# Varying a minibinder against MraZ

The target was the transcriptional regulator MraZ from Nitrospira sp.: MFAGEHLCKVDEKGRFLIPSPLREQFQAEGNQVMFLKNTEQTLWMYSAKEWEKVLERTRATLDEDQSRLFMHHVMAQAGASDIDKTGRVLIPSRLRKLVPMDDDQEIYLVGMYHRLEIWGPSEWRRYLTRNEDRVEQDMAKIQNLL

The starting design was a 67-residue helical minibinder: SDELDAFEEMLERRYPDEEDPYRQAFREARRQGDDDIIFVIQLLVDFDLGDFGRRLARELLERLRRR

Here is the predicted structure of the unmutated complex.
């Protein structure tokens, strides 16, 4: 389970150190990160184990033609990177442009149970501000956002 | 309330058309308690797969309705 908000610095090569204890979970779950694009100009991070669970469940649910098309559409938006010995991972260059970083080269990792989301700090604050009234009204329903 | 209520409310905000395939498929999958179809619909929405995602959601809705 992935939870919390984590501020990370991205180096000049596009790598960041995965925070502990998140790092230990990723390393135990295949030592690889799957990055995917989503609807809010952010990236998602799945461990190899969690991503394989997604694929297995999807294939068991869809018929053969649906599964093939799903894989074509999803994998076109995906990139994989190994976690290095120091606990860093590279955001693939073609996906990195989707996360607008300011001059500080910082990102937020936001836990979403089975995955992490990567946000630019300004975009994350804007998202929280835009949804502030809803979060207050639905606080009991949205336990994993903070 | 649970996480599925929150997701359905998000769908209603993002897709205000009541006939939107995501909304219809998600509601019907919930009514039938089909956790696997619920899971797939959530992926289609979250990955923003455009017209393909909506087409697949419609196919899943048709499957649910034939049961």
């Amino acid at each position: 389970m992935f939870a919390g908000e984590h501020l990370c610095k991205v180096d000049e090569k596009g790598r960041f150190l995965i925070p502990s204890p998140l790092r230990e979970q990723f390393q135990a779950e295949g030592n690889q990160v799957m990055f995917l694009k989503n609807t809010e100009q952010t990236l998602w991070m799945y461990s190899a184990k969690e991503w394989e669970k997604v694929l297995e469940r999807t294939r068991a649910t869809l018929d053969e033609d649906q599964s093939r098309l799903f894989m074509h559409h999803v994998m076109a938006q995906a990139g994989a990177s190994d976690i290095d010995k120091t606990g860093r991972v590279l955001i693939p260059s073609r996906l990195r442009k989707l996360v607008p970083m300011d001059d500080d080269q910082e990102i937020y990792l936001v836990g979403m149970y089975h995955r992490l989301e990567i946000w630019g700090p300004s975009e994350w604050r804007r998202y929280l501000t835009r949804n502030e009234d809803r979060v207050e009204q639905d606080m009991a329903k949205i336990q994993n956002l903070l | 309330s649970d996480e599925l209520d929150a997701f359905e409310e998000m769908l209603e905000r993002r897709y205000p058309d009541e006939e939107d395939p995501y909304r219809q498929a998600f509601r019907e999958a919930r009514r039938q308690g089909d956790d696997d179809i619920i899971f797939v619909i959530q992926l289609l929405v979250d990955f923003d797969l455009g017209d393909f995602g909506r087409r697949l959601a419609r196919e899943l809705l048709e499957r649910l309705r034939r049961r």

The site centered on a hydrophobic patch of the target, formed by helical Val54, Leu69, Phe70 and Val74 and strand residues Leu36 and Trp44. Target Arg57, Thr61, Leu62 and Gln66 lined one flank, and the loop carrying target Thr39 lined another. The binder covered this surface mainly with its third and fourth helices and the loop between them.

All structures and outcomes here were computed, and no affinity was measured. Each variant was built on the best design so far, called the working design, and compared with it.

## Met10Asp and Leu56Ser

The first variant put aspartate in place of the binder's Met10 and serine in place of Leu56. Met10, in helix 1, had no stable target contact, while Leu56, in helix 4, rested against target Leu62 and Gln66.

The way I see it, the pair was a large loss for predicted binding. Ser56 only grazed target Gln66, and Asp10 stayed out of contact. Serine was probably too small and polar to cover target Leu62, though the new charge in helix 1 may also have mattered.

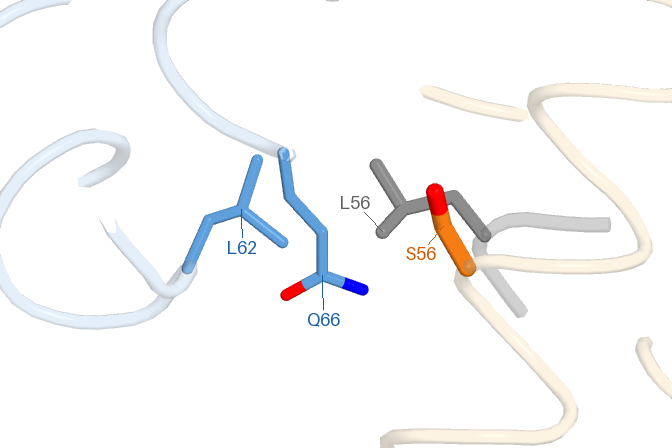
Serine in place of Leu56 near target Leu62 and Gln66, with the old side chain gray, the new one orange and target residues blue. Only one of the repeated predictions is pictured each time, with dashes for its possible hydrogen bonds; the text follows the consensus of the predictions, so the two can differ.

## Glu3Tyr and Asp46Phe

Tyrosine went in place of the binder's Glu3, a helix 1 residue without a lasting contact, and phenylalanine in place of Asp46, which lay against target Trp44 from helix 3.

Against the working design, this variant roughly tied on predicted affinity and was not kept. Tyr3 reached target Leu145. Phe46 still met target Trp44, and its backbone hydrogen-bonded to that of target Thr39. The binder's Phe47 lost target Phe70, so gains and losses may have canceled.

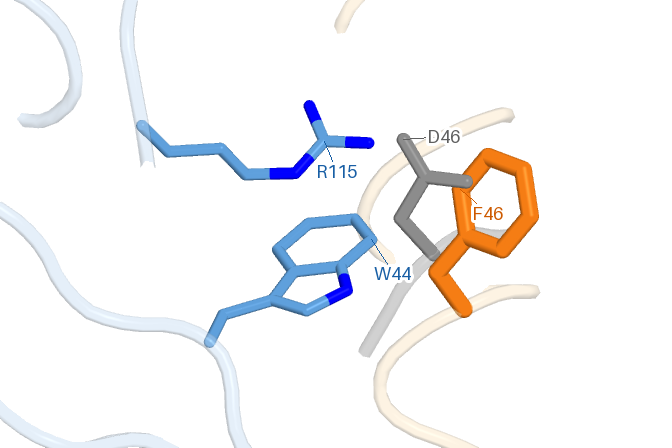
Phenylalanine in place of Asp46, with target Trp44 and Arg115.

## Asp48Asn and Leu49Gln

In the binder's loop after helix 3, asparagine went in place of Asp48 and glutamine in place of Leu49. Asp48 had touched target Thr39, and Leu49 had covered target Phe70 and Val74.

Honestly, this mutant looked like a long step backward in the model. Asn48 kept its neighbor, but Gln49 lay against target Lys37 instead of the hydrophobic patch. A polar amide may have suited that patch poorly, although losing the charge at 48 could have contributed.

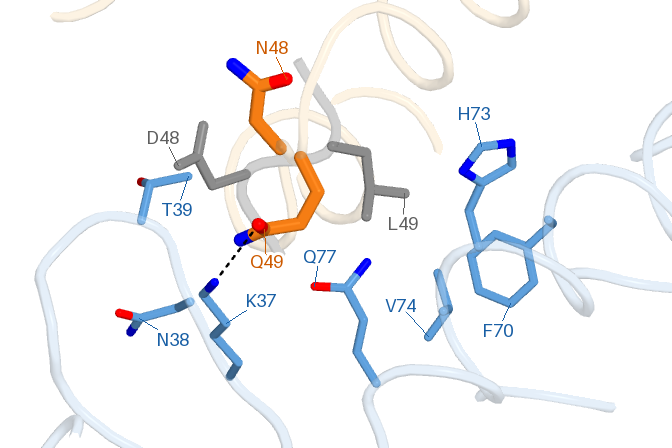
Glutamine in place of Leu49 and asparagine in place of Asp48, with target Lys37, Thr39, Phe70 and Val74.

## Phe39Gln and Phe47Tyr

In binder helix 3, glutamine went in place of Phe39 and tyrosine in place of Phe47. Phe39 had leaned on target Val54 and Arg57, while Phe47 had nestled among target Leu36, Trp44, Trp51, Phe70 and Val74.

The computed binding verdict was much worsened, and the complex could not be modelled reliably. Both changes brought polar groups to largely nonpolar surroundings, where an unpaired hydroxyl or amide is costly, so either could have been responsible.

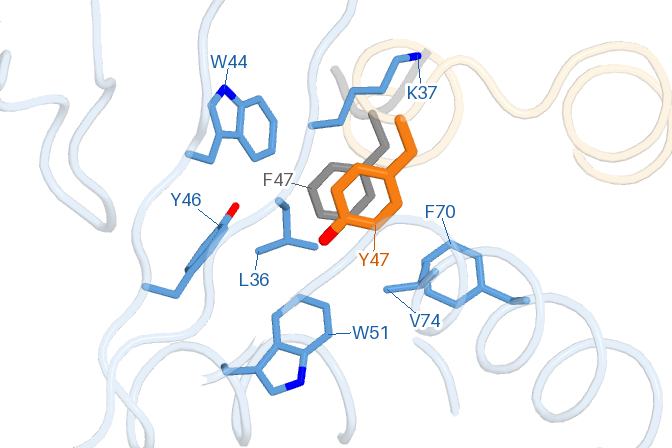
Tyrosine in place of Phe47, with target Leu36, Trp44, Trp51, Phe70 and Val74.

## Asp2Leu and Ala6Lys

Leucine went in place of the binder's Asp2 and lysine in place of Ala6. Neither helix 1 residue had consistently touched the target.

This binder was expected to bind about as avidly as the working design, which was retained. The new side chains also made no lasting contact, which probably explained the indifference.

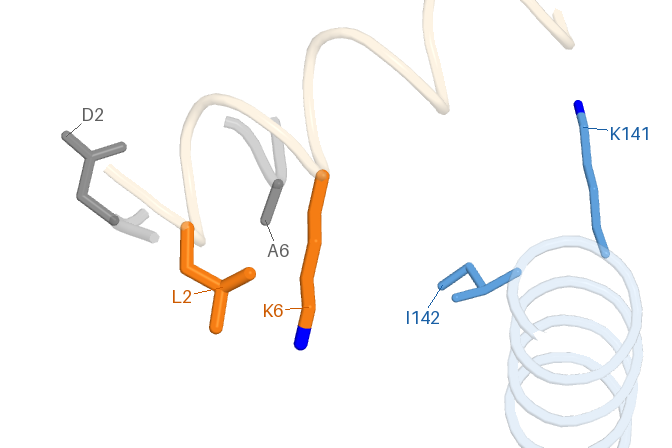
Lysine in place of Ala6 and leucine in place of Asp2, with target Lys141 and Ile142.

## Ile37Thr and Phe39Ile

Threonine went in place of the binder's Ile37, which brushed target Thr61, and isoleucine in place of Phe39, the neighbor of target Val54 and Arg57.

As I read it, these helix 3 changes were a heavy loss for modelled binding. Thr37 still brushed target Thr61, while Ile39 kept only target Arg57. The contacts did not settle the cause. Both new residues branch at the beta carbon, which helices tend to disfavor, and threonine also gave up hydrophobic bulk.

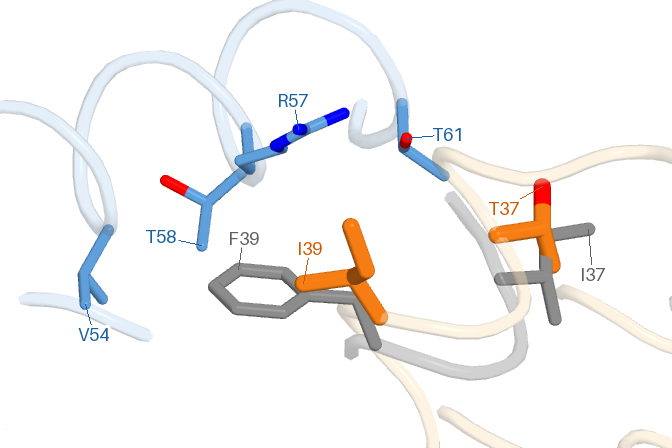
Isoleucine in place of Phe39 and threonine in place of Ile37, with target Val54, Arg57 and Thr61.

## Ala6Leu and Leu56Trp

This variant carried leucine in place of the binder's Ala6, away from the interface, and tryptophan in place of Leu56, beside target Leu62 and Gln66.

Against the working design, it lost badly on predicted affinity, and no dependable binding arrangement emerged. The indole may have been too bulky for a spot that leucine fitted, though the change at 6 was not tested alone.

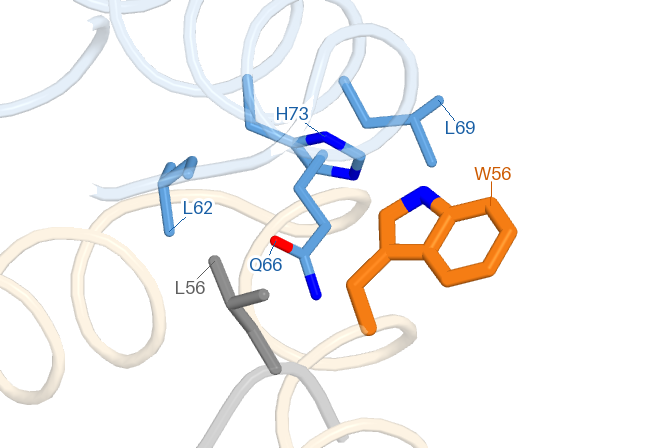
Tryptophan in place of Leu56, laid onto the earlier design's pose, with target Leu62, Gln66, Leu69 and His73.

## Phe47Met and Phe52Tyr

Methionine went in place of the binder's Phe47, in the pocket around target Trp44, and tyrosine in place of Phe52, which lay on target Leu69, Phe70 and His73 from helix 4.

Frankly, the mutant looked like an improvement in the predictions, and it became the working design. Met47 kept target Leu36, Trp44 and Val74, gave up Trp51 and Phe70, and made a backbone hydrogen bond to target Lys37. Tyr52 kept the old ring's neighbors and hydrogen-bonded to the backbone of target Phe70.

Nearby, the binder's Leu43 gained target Trp44 and Phe70, while its Leu49 left target Phe70 and Val74. A flexible methionine and a hydroxyl with a partner may both have helped, but their shares could not be separated.

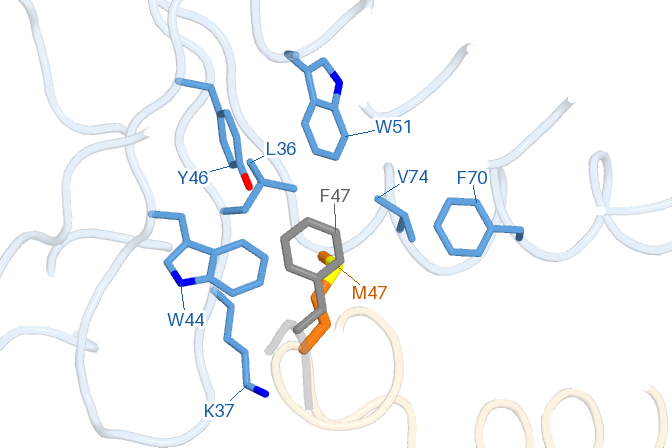
Methionine in place of Phe47, with target Leu36, Lys37, Trp44 and Val74.

## Asp36Gly and Phe39Leu

Glycine went in place of the binder's Asp36 and leucine in place of Phe39. In helix 3, Asp36 had formed a salt bridge with target Arg57 and touched Thr61, and Phe39 had met target Val54 and Arg57.

The predicted binding verdict was improved, and these changes joined Met47 and Tyr52 in the working design. The salt bridge vanished, Gly36 only skimmed target Thr61, and Leu39 kept just target Arg57. Elsewhere, binder Val40 gained target Leu62, Met47 gained target Gln77, and Leu49 gained target His73.

Smaller side chains may have let the helix settle better. Isoleucine at 39 had touched the same target residue as leucine, so the earlier loss more likely reflected its shape or the accompanying Thr37.

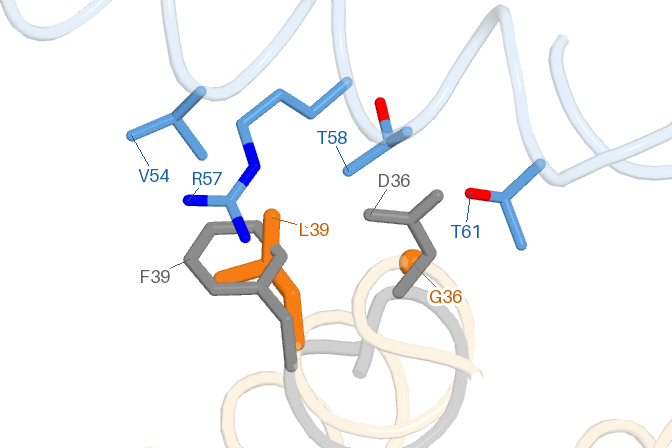
Leucine in place of Phe39 and glycine in place of Asp36, with target Val54, Arg57 and Thr61.

## Met47Lys and Arg63Gln

Lysine went in place of the binder's Met47, which contacted target Leu36, Trp44, Val74 and Gln77. Glutamine went in place of Arg63, a helix 4 residue hydrogen-bonded to the backbone of target Thr61.

This binder was predicted to bind far less avidly than the working design, and its placement was uncertain. Burying a charge in the hydrophobic pocket was the likeliest problem, perhaps compounded by removing the arginine.

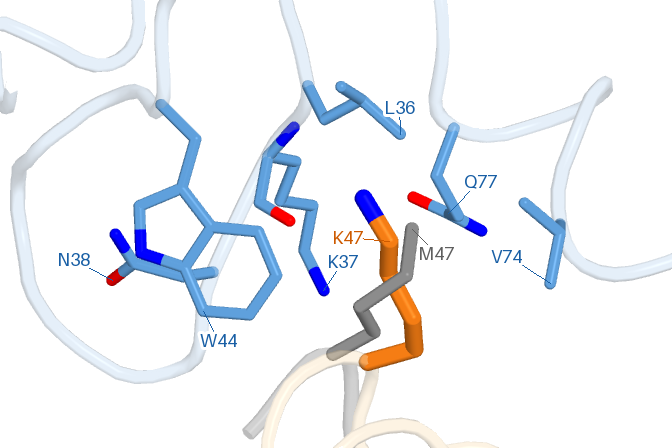
Lysine in place of Met47, laid onto the earlier design's pose, with target Leu36, Trp44, Val74 and Gln77.

## Met47Asn and Leu60Tyr

Asparagine went in place of the binder's pocket residue Met47, and tyrosine in place of Leu60, which touched target Leu62 from helix 4.

To my eye, the pair was a severe loss for computed binding, with no trustworthy model of the complex. Short, polar asparagine probably filled the pocket poorly, and tyrosine may have crowded target Leu62.

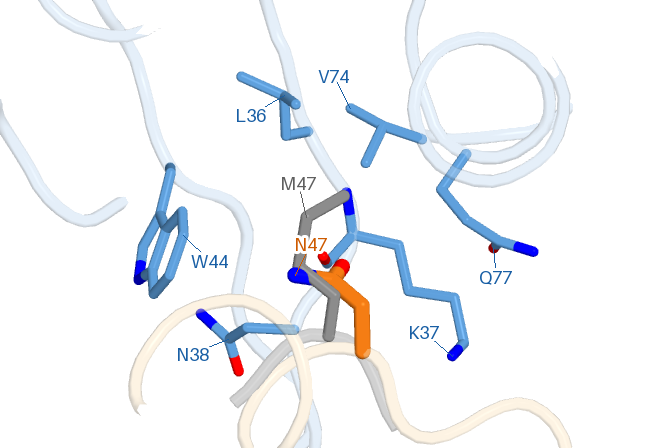
Asparagine in place of Met47, laid onto the earlier design's pose, with target Leu36, Trp44 and Val74.

## Glu9Ala and Asp46Phe

Alanine went in place of the binder's Glu9, which grazed target Arg134 from helix 1, and phenylalanine in place of Asp46. That aspartate now had a backbone hydrogen bond to target Thr39 as well as its contact with Trp44.

Against the working design, the variant lost by a wide margin on predicted affinity. The binder shifted, neither new residue held a contact, and Met47 lost target Gln77. Phe46 had been tolerated in the starting design alongside Tyr3, so the difference may have come from the altered interface or the accompanying change.

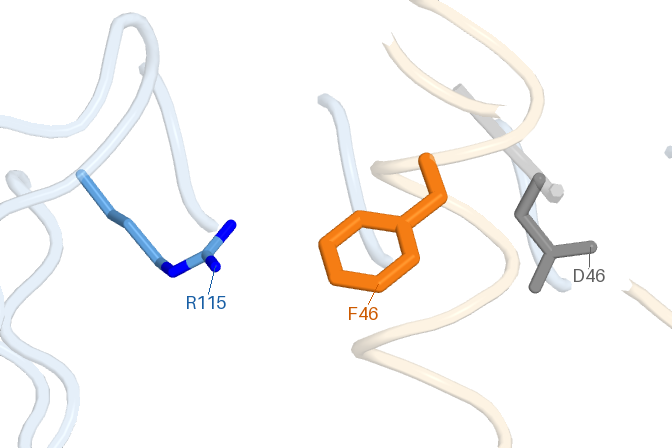
Phenylalanine in place of Asp46, with the old binder laid onto the new pose and target Arg115 drawn.

## Asp35Tyr and Asp48Val

Tyrosine went in place of the binder's Asp35, in faint contact with target Arg57 from helix 3, and valine in place of Asp48, next to target Thr39.

In the model, this mutant looked like a step backward. Tyr35 held no contact, Val48 still touched target Thr39, and Met47 lost target Gln77. These small shifts explained little, but removing acids near target Arg57 and Lys37 may have weakened electrostatic attraction.

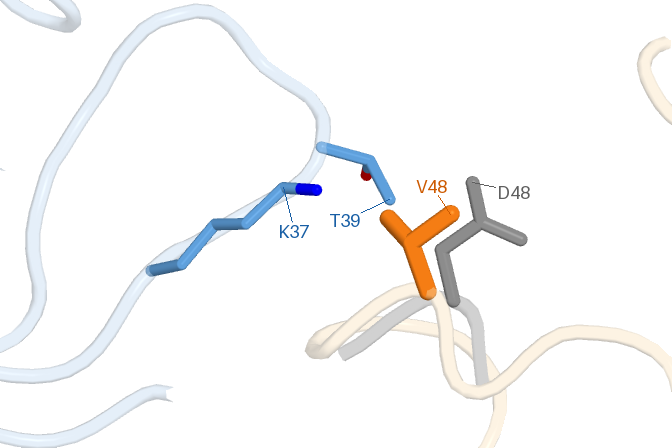
Valine in place of Asp48, with target Lys37 and Thr39.

## Arg13Gln and Leu56Met

Glutamine went in place of the binder's Arg13, whose positive charge in helix 1 sat near target Arg134. Methionine went in place of Leu56, against target Leu62 and Gln66.

The modelled binding verdict was worsened. Gln13 removed the like-charge pairing and made no stable contact. Met56 kept only target Gln66, and the binder's Leu60 also lost target Leu62. Uncovering that leucine plausibly outweighed any relief from repulsion.

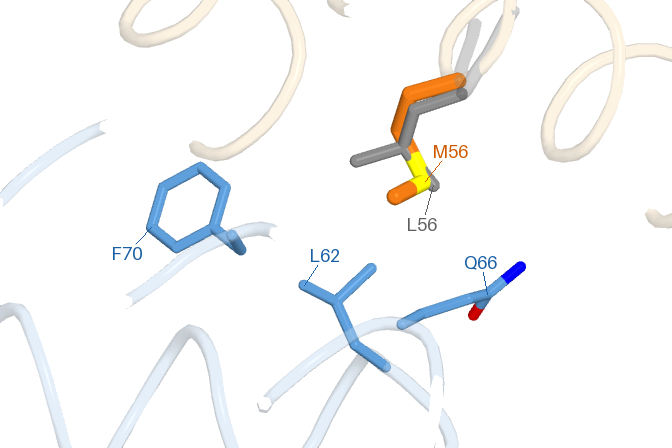
Methionine in place of Leu56, with target Leu62, Gln66 and Phe70.

## Val40Tyr and Leu56Tyr

Tyrosine went in place of both Val40 and Leu56 of the binder. Val40, in helix 3, had fitted against target Thr58, Thr61 and Leu62, and Leu56 against target Leu62 and Gln66.

This binder was expected to bind much less avidly than the working design, and it found no convincing position on the target. Two large rings around target Leu62 probably exceeded the available room.

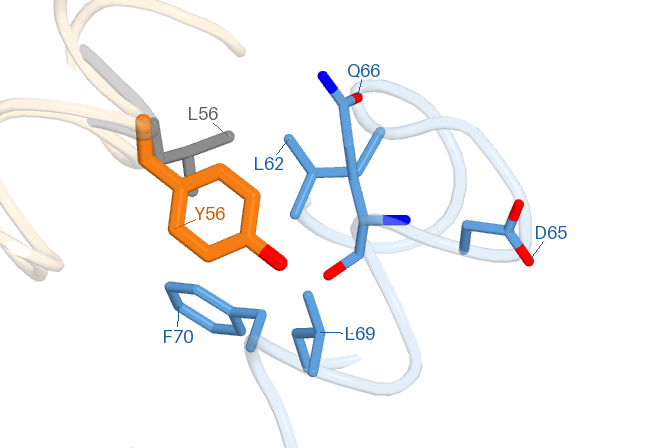
Tyrosine in place of Leu56, laid onto the earlier design's pose, with target Leu62, Gln66 and Phe70.

## Arg14Asn and Leu60Pro

Asparagine went in place of the binder's Arg14, which reached target Thr39 from helix 1, and proline in place of Leu60, the neighbor of target Leu62.

The way I see it, this was a major loss for predicted binding, and the modelled complex was unreliable. Proline cannot donate a backbone hydrogen bond and may have disrupted helix 4, while asparagine may have been too short to reach target Thr39.

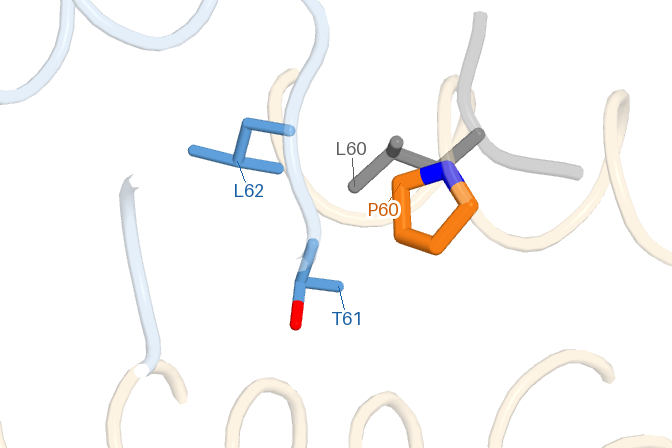
Proline in place of Leu60, with target Thr61 and Leu62.

## Ile37Leu and Val40Ile

Leucine went in place of the binder's Ile37, at the edge of target Thr61, and isoleucine in place of Val40, among target Thr58, Thr61 and Leu62.

Against the working design, this variant lost heavily on computed affinity. Leu37 rested more fully on target Thr61, and Ile40 added target Phe70 to valine's neighbors. The added contacts did not explain the loss, though crowding or disturbed packing within the binder was possible.

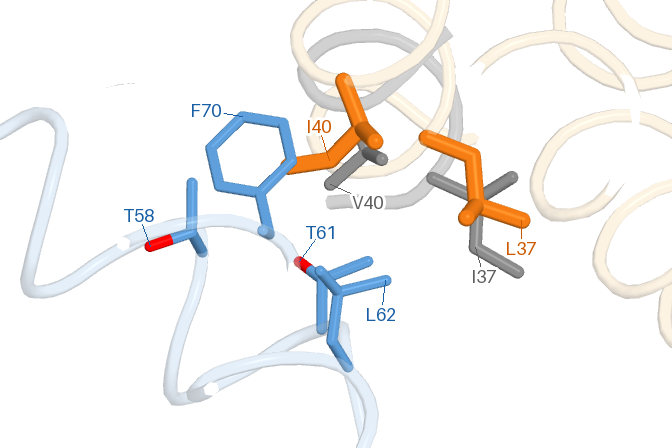
Isoleucine in place of Val40 and leucine in place of Ile37, with target Thr58, Thr61, Leu62 and Phe70.

## What this target wants from a binder

The best design carried glycine in place of Asp36, leucine in place of Phe39, methionine in place of Phe47 and tyrosine in place of Phe52. It had a confidently modelled interface and was predicted to bind better than the start.

Its sequence was: SDELDAFEEMLERRYPDEEDPYRQAFREARRQGDDGIILVIQLLVDMDLGDYGRRLARELLERLRRR

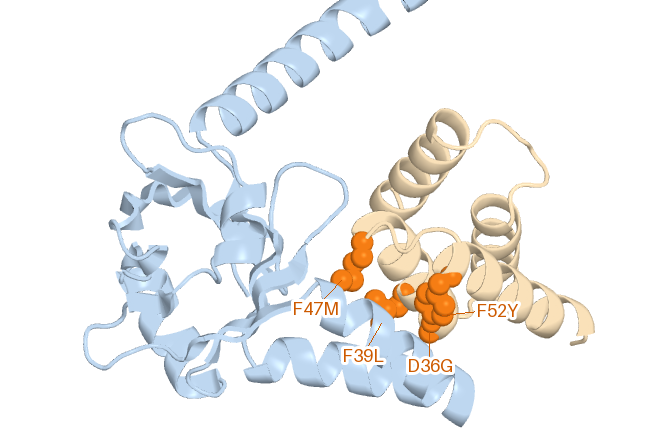
The final complex, with the target pale blue, the binder pale orange and the side chains that differ from the start as orange spheres.

Because changes came in pairs, preferences at single positions remained inferences. The predictions favored a flexible, nonpolar side chain at binder position 47, in the pocket formed by target Leu36, Trp44 and Val74. At 52, they favored an aromatic ring whose hydroxyl reached the backbone of target Phe70, with binder leucines 43, 44 and 49 supplying nearby hydrophobic cover.

Around target Leu62, they favored closely fitted aliphatic residues: binder Val40, Leu56 and Leu60. Binder Gly36 with Leu39 suited the flank at target Arg57, even without the salt bridge. At the rim, binder Asp46, Glu59 and Arg63 hydrogen-bonded to target Thr39, Gln66 and Thr61, respectively.

The predictions disfavored variants with polar or charged residues at binder position 47, large rings at 40, 56 or 60, proline in helix 4, or replacements for Ile37, Asp48 or Leu56. Overall, they favored a snug hydrophobic fit over added bulk.